Q: The target is the divalent-cation tolerance protein CutA from Comamonadaceae: MEDREQLEILTVTTAVGSRPDAEKLARAVIDARLAACVQLDAGLVSIYRWQGQVCEETEIRLTLKTIPEAEPALRTFLGAQHPYDVPQYTCWRAIASPDYAHWVRGEVVMPAGA

The starting binder is a nanobody, numbered sequentially like the target: EVQLVESGGRLVRTGGSLRLSCAASGFGFIILYMGWFRQAPGKEREVVAAIDAEDDATWHADFVKGRFTISRDNAKNTVYLQMNSLKPEDTAVYYCAARVLTEDSGPRGPAKYWGQGTQVTVSS

Predicted starting complex, target first:
């Protein structure tokens, strides 16, 4: 029976304001091998308070499928590459089907330390 | 306002080492992330390494793996790039960048501040 930790994947979400920005960020993450998949969802409406004002914006959600071990590197990469000033970064662990979990783990490459 | 000043770029021989520094100065800001980018002649600017100012988590590009190390001194708002085993293909202008939080920051505003760049040239 496969180890429960091997079935865990990490789902990360963020959002950007345009399709070109979303596609650029998604491709950068994939090219860096920090996630196996990046899903783009348009039509997101965000309502939030910032500096005393209620804002309403349309956005594109990026949902990244990666592994828990890659989280620090992925977070740091997104911090450097994200087009927003204060970008969303949220994540949670999930149990995935064995074939999907194996695929995700195989696609994500942990960068060697410096 | 925040200003980034790089230093340390120069001519070195293949196999040599070099340490770049970038100091952030100014008023009314908190550093969220710092990073090093480079641009070689005829190529697009590319990210070399990045560091999260909160917990010092790092990321390094595969093309510098094992040779370059990003680090920082929180007390001085300074980030470093230690560059070892330099190759001619590392020849580029190196830029420091920082993502900062200021009172004018918004969730969708301008993302990064950039330094002026420092030239690294690696001779064969």
């Amino acid at each position: 029976m496969e180890d429960r930790e091997q079935l865990e994947i990490l789902t990360v979400t963020t959002a950007v304001g345009s399709r070109p920005d979303a596609e650029k960020l998604a491709r950068a993450v994939i090219d860096a091998r920090l996630a196996a998949c990046v899903q783009l969802d348009a039509g997101l409406v965000s309502i939030y308070r910032w500096q005393g004002q209620v804002c309403e914006e349309t956005e594109i959600r990026l949902t990244l499928k990666t592994i828990p071990e890659a989280e620090p590197a992925l977070r740091t990469f997104l911090g450097a590459q994200h087009p927003y000033d204060v970008p969303q970064y949220t994540c949670w662990r999930a149990i995935a089907s064995p074939d999907y979990a194996h695929w995700v783990r195989g696609e994500v490459v942990m960068p060697a330390g410096a | 306002e925040v200003q980034l000043v790089e230093s340390g770029g120069r001519l070195v021989r293949t196999g040599g080492s070099l340490r770049l520094s970038c100091a952030a100065s100014g008023f009314g800001f908190i550093i969220l992330y710092m990073g090093w980018f480079r641009q070689a002649p005829g190529k697009e600017r590319e990210v070399v390494a990045a560091i999260d100012a909160e917990d010092d988590a790092t990321w390094h590009a595969d093309f510098v793996k094992g040779r370059f190390t990003i680090s920082r001194d929180n007390a001085k708002n300074t980030v470093y790039l230690q560059m070892n085993s330099l190759k001619p293909e590392d020849t580029a202008v190196y830029y420091c960048a920082a993502r900062v939080l200021t009172e004018d920051s918004g969730p969708r505003g301008p993302a990064k501040y950039w330094g002026q760049g420092t030239q690294v040239t690696v001779s064969s």

A: Every structure and binding outcome here comes from computation, not from experiment.

Q: The first mutant has serine in place of the binder's Thr58, which grazes target Ala73 and Thr76, and tryptophan in place of Leu101, which grazes target Val86. Any binding benefit?

A: None; the pair is a predicted liability. Ser58 keeps the same faint contacts and Trp101 rests against target Val86, so the contacts don't explain the loss.

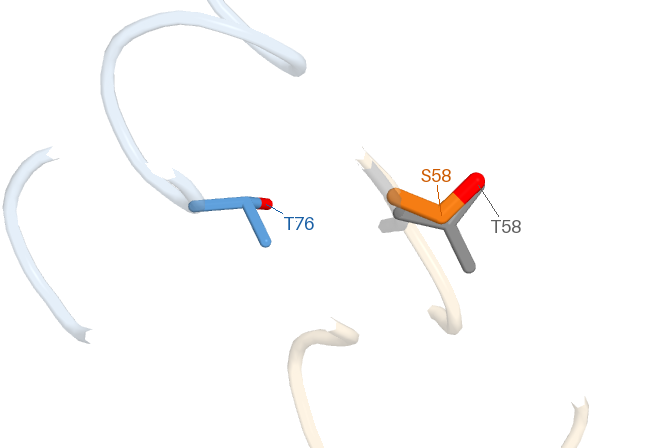
Serine (orange) in place of Thr58 (gray), with target Thr76 in blue. Dashes in these pictures mark polar contacts in a single prediction; the discussion ignores those that don't recur across predictions.

Q: Binder Ala57 touches target Pro72 and hydrogen-bonds through its backbone to Thr76. Gly106's backbone bonds to target Asp85, and Lys112 to target Ala80's backbone. Do valine, lysine and leucine in their respective places weaken the interaction?

A: No, the modelled interaction is essentially unaffected. Lys106 adds contacts with target Trp50 and Val86, Leu112 and Phe37 meet target Gln81, and Arg108 pairs with target Glu59. Losing the hydrogen bonds to target Thr76 and Ala80 may offset these gains.

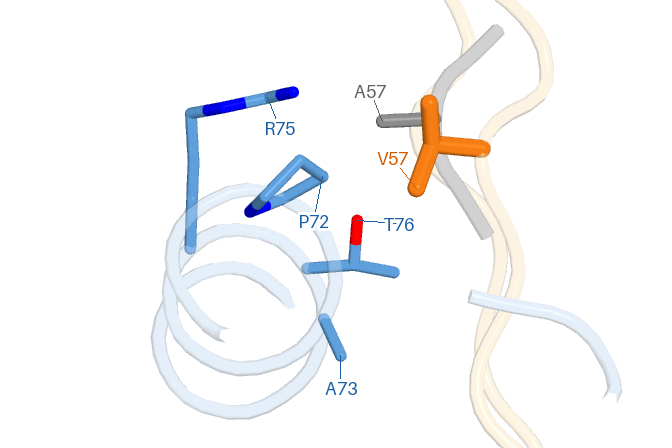
Valine in place of Ala57, with target Pro72, Ala73, Arg75 and Thr76.

Q: Arg108, in the binder's CDR3 loop, forms a salt bridge with target Glu57, lies against Tyr84, and hydrogen-bonds to Tyr84 and Thr58's backbone. What happens with aspartate in its place?

A: Predicted binding deteriorates sharply, and no reliable bound arrangement emerges. Aspartate is probably too short for those partners, and brings negative charge toward target Glu57.

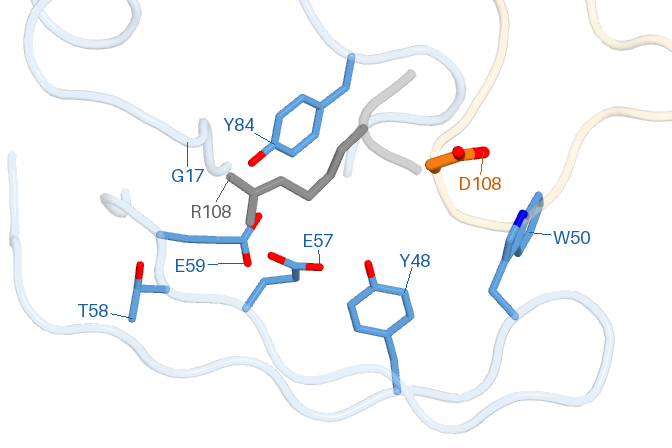
Aspartate in place of Arg108, overlaid on the incumbent's pose, with target Glu57, Thr58 and Tyr84.

Q: Will the target be bound less tightly with only leucine in place of Lys112, which bonds to target Ala80's backbone?

A: No, about equally tightly, by prediction. Leucine merely brushes that alanine, suggesting the hydrogen bond is dispensable. The starting design remains the incumbent.

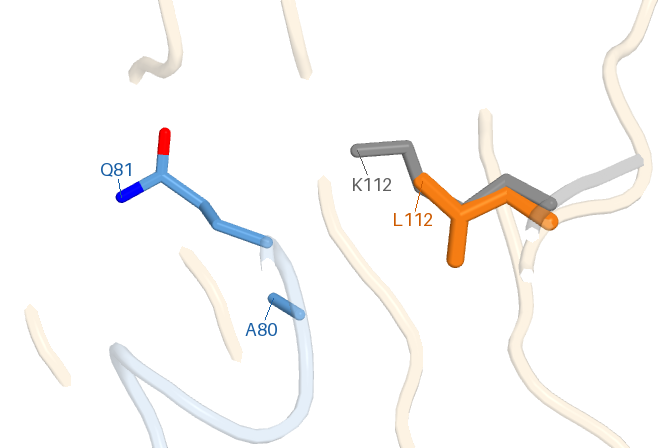
Leucine in place of Lys112, with target Ala80 and Gln81.

Q: Binder Pro107 nestles against target Tyr48 and Trp50. Does valine in its place lose or gain affinity?

A: It loses predicted affinity, and the binder's placement becomes uncertain. Proline's compact ring probably suits these aromatic side chains while holding the loop in shape.

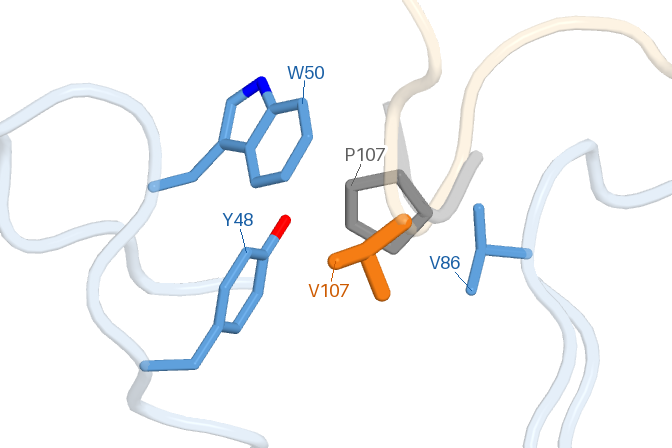
Valine in place of Pro107, with target Tyr48, Trp50 and Val86.

Q: Take leucine in place of both Pro107, beside those aromatics, and Arg108, the partner of target Glu57. Does that strengthen, weaken or preserve binding?

A: It weakens binding greatly, by this computed estimate, leaving no dependable pose. Leucine offers neither proline's rigidity nor arginine's charge, though the mutations' shares of the loss can't be separated.

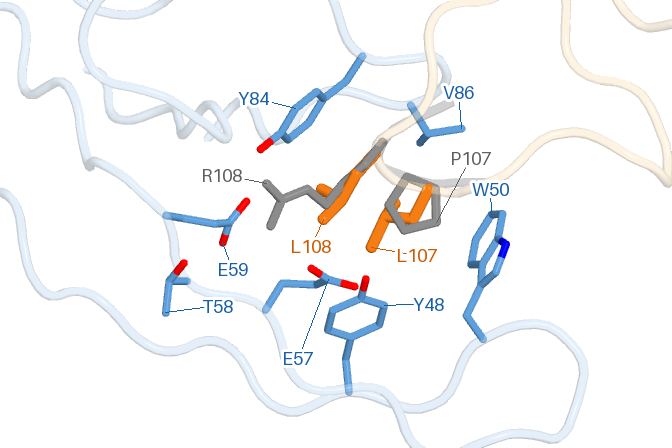
Leucine in place of Pro107 and Arg108, with target Tyr48, Trp50, Glu57 and Tyr84.

Q: Binder Ile51 skims target Thr76, Asp55 forms a salt bridge with target Arg75, and Gly106 bonds to target Asp85. Any benefit from tyrosine, serine and leucine in their respective places?

A: None; this is a large predicted liability. Removing the salt bridge or crowding the loops could be responsible, but there is no trustworthy structure to tell.

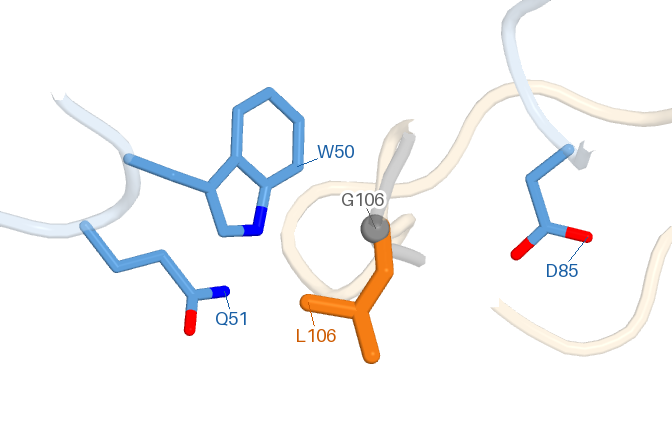
Leucine in place of Gly106, with target Trp50, Gln51 and Asp85.

Q: Does the interaction weaken with isoleucine in place of Asp55, target Arg75's partner, plus aspartate in place of Gly109, which lightly touches target Pro83, Tyr84 and Asp85?

A: Yes, the predicted interaction weakens, and the pose is unresolved. A lost charge pair and repulsion from target Asp85 are both plausible causes.

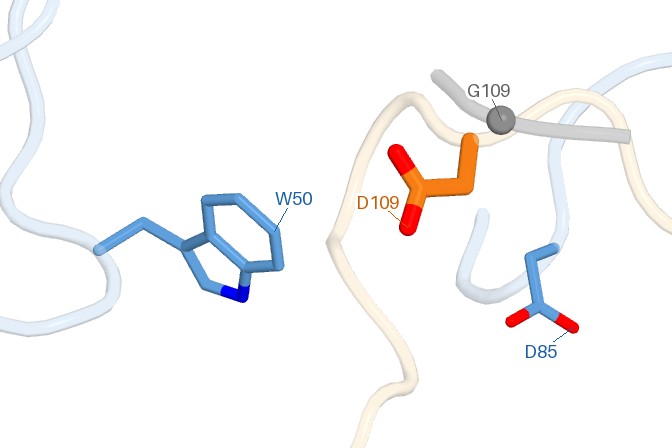
Aspartate in place of Gly109, with target Trp50 and Asp85.

Q: What happens when the binder carries tryptophan in place of Lys112, the hydrogen-bond donor to target Ala80?

A: Computed binding deteriorates severely, with no convincing placement. Since leucine is tolerated without that bond, tryptophan's bulk is the likelier problem.

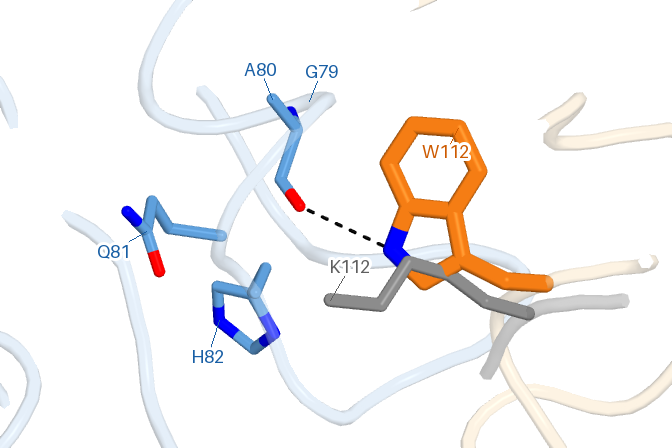
Tryptophan in place of Lys112, with target Gly79 through His82.

Q: Binder Arg99 leans on target His82 and bonds to the backbones of Gly79, His82 and Tyr84. Will binding loosen with serine in its place, valine in place of Ala57 beside target Pro72 and Thr76, and glycine in place of Ala111, which skims target His82 through Tyr84?

A: No, it is predicted to tighten, and this mutant becomes the incumbent. Ser99 retains the bond to target Gly79, and Val57 the contact with target Pro72. Gly111's backbone now bonds to target Asp85 as Gly106's lets go, while Asp52 meets target Thr76 and Lys112 bonds to target His82. CDR3 may settle differently, but no single mutation can take the credit.

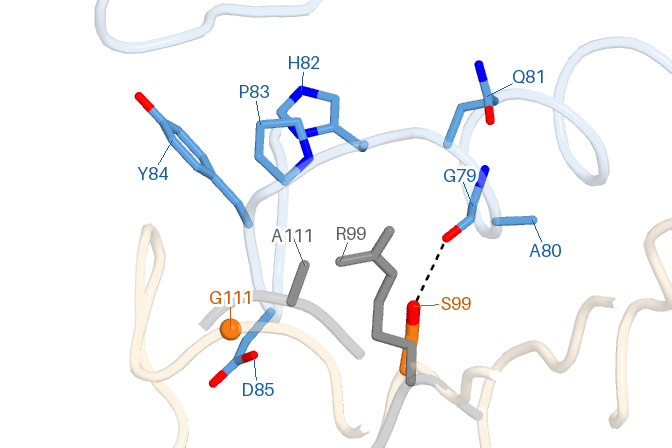
Serine in place of Arg99 and glycine in place of Ala111, with target Gly79 through Asp85.

Q: Binder Gly109 now grazes target Trp50 and Asp85. Does phenylalanine in its place lose or gain affinity?

A: It loses computed affinity. Phe109 forms a backbone bond with target Asp85, and Arg108 reaches target Tyr48 and Glu59, but Ser105 and Gly106 lose their bonds to target Trp50 and Val86. The ring probably distorts the loop.

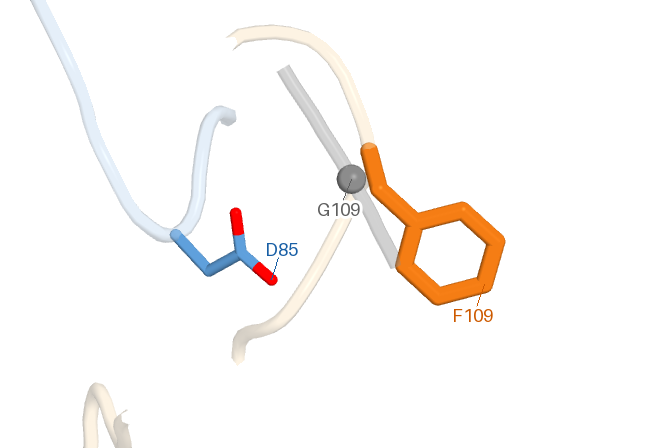
Phenylalanine in place of Gly109, with target Asp85.

Q: Met34, in the binder's CDR1, has no lasting target contact. Does asparagine in its place strengthen, weaken or preserve binding?

A: It strengthens predicted binding and joins the incumbent. Asn34 only brushes target Ala80, while binder Ala50 settles against target Thr76. The effect may be indirect, as these contacts explain little.

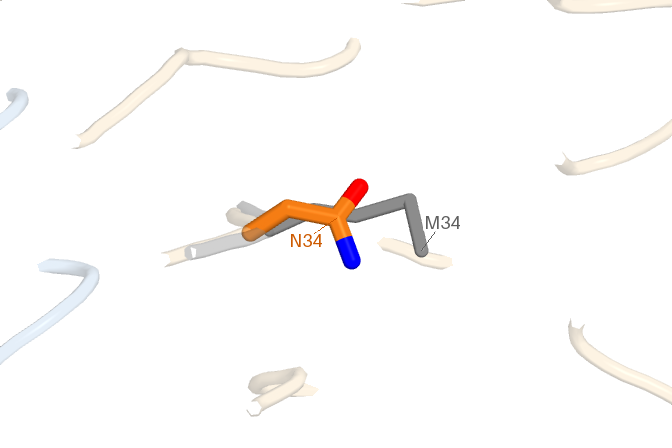
Asparagine in place of the binder's Met34.

Q: Binder Gly106 shares a backbone bond with target Val86, while Gly109 skims target Asp85 and Pro110 rests on it. Any benefit from leucine, aspartate and glycine in their respective places?

A: None; they are a modelled liability. Leu106 bonds to target Asp85 and Glu103 to target Gln51, but Asp109 makes no stable contact and Gly110 only faint ones. The loop may lose its close fit.

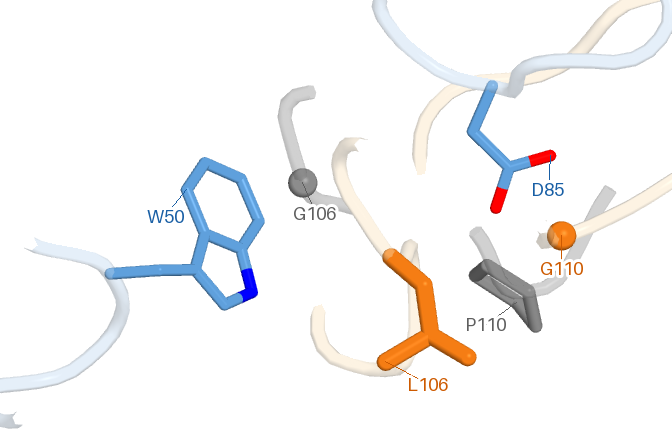
Leucine in place of Gly106 and glycine in place of Pro110, with target Trp50 and Asp85.

Q: Does tryptophan in place of Pro107, against target Tyr48 and Trp50, weaken the interaction?

A: Yes, greatly, in the prediction. Tryptophan keeps those partners and adds target Ser46, Glu59, Asp85 and Val86, while binder Gly106 loses its bond to target Val86. The wider contacts don't explain the drop; as with valine, losing proline's backbone constraint may matter more.

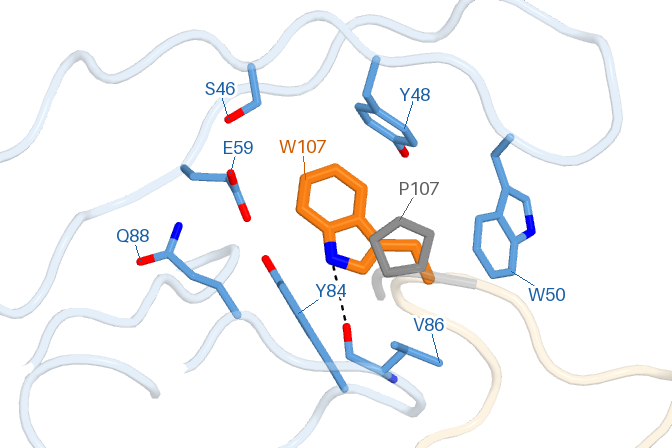
Tryptophan in place of Pro107, with target Ser46, Tyr48, Trp50, Glu59 and Val86.

Q: Binder Ser99 bonds to target Gly79, and Lys112 touches target Gln81 and bonds to the backbones of Gly79, Ala80 and His82. Will binding be less tight with arginine in place of Ser99 and leucine in place of Lys112?

A: No, it is expected to be tighter, and both mutations are kept. Arg99 recovers its backbone bonds and lies against target Gly79, His82 and Pro87, while Leu112 covers target Ala80 and Gln81. Arginine's reach plausibly helps, but neither mutation is isolated in this background.

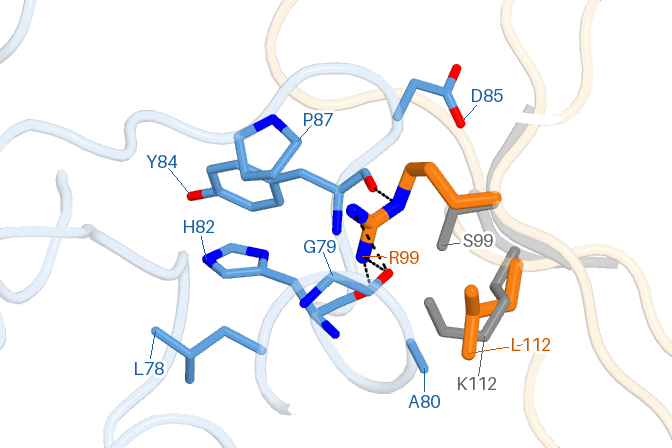
Arginine in place of Ser99 and leucine in place of Lys112, with target Gly79, Ala80, His82 and Tyr84.

Q: Is affinity lost or gained with tyrosine in place of both Asp52, salt-bridged to target Arg75, and Gly109, which grazes target Pro83 and Asp85?

A: Much predicted affinity is lost. Tyr52 lies against target Arg75 and Thr76, Tyr109 hardly engages, and Gly111 loses its bond to target Asp85. Both the missing charge and a crowded loop may contribute.

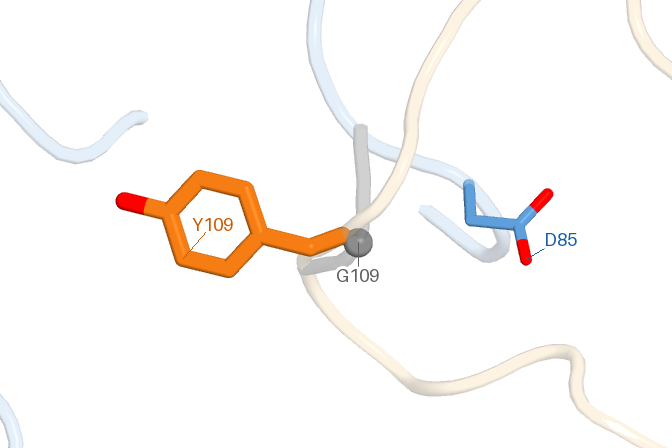
Tyrosine in place of Gly109, with target Asp85.

Q: Which design is best overall?

A: The incumbent, predicted to bind far better than the start, with a confidently modelled interface. It carries asparagine in place of Met34, valine in place of Ala57, glycine in place of Ala111 and leucine in place of Lys112, with Arg99 restored.

Its sequence is: EVQLVESGGRLVRTGGSLRLSCAASGFGFIILYNGWFRQAPGKEREVVAAIDAEDDVTWHADFVKGRFTISRDNAKNTVYLQMNSLKPEDTAVYYCAARVLTEDSGPRGPGLYWGQGTQVTVSS

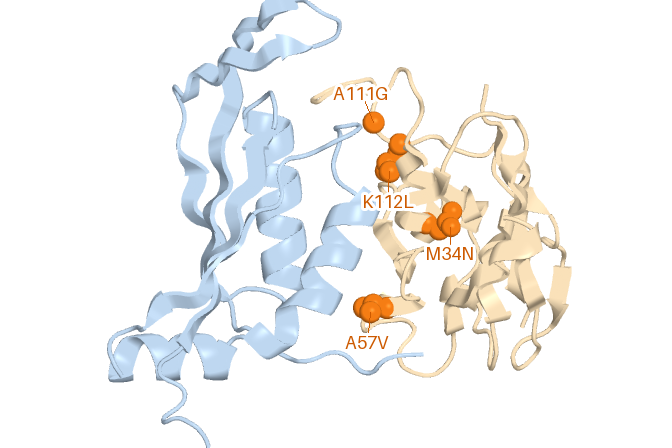
The final complex, with the target pale blue, the binder pale orange and side chains differing from the start as orange spheres.

Q: What does this target want from a binder?

A: Along the target's helices, the predictions favor acidic binder residues at 52 and 55 facing target Arg75, amid aromatic and nonpolar packing from binder Tyr33, Phe37, Val47, Val57, Trp59 and Leu112. Behind this surface, they prefer asparagine to methionine at binder position 34.

In CDR3, they favor Pro107 against target Tyr48 and Trp50, and the long, positive Arg108 against target Glu57 and Tyr84. Arg99 suits the target's exposed backbone, although serine also appears there in an improved mutant. Binder glycines at 106, 109 and 111 seem to let the loop approach target Asp85 and Val86, with some latitude at 106.

The predictions argue against replacing binder Pro107 or Arg108, putting aromatic or acidic residues at 109, or placing tryptophan at 112. Extra contacts appear to be a poor trade for the loop's shape.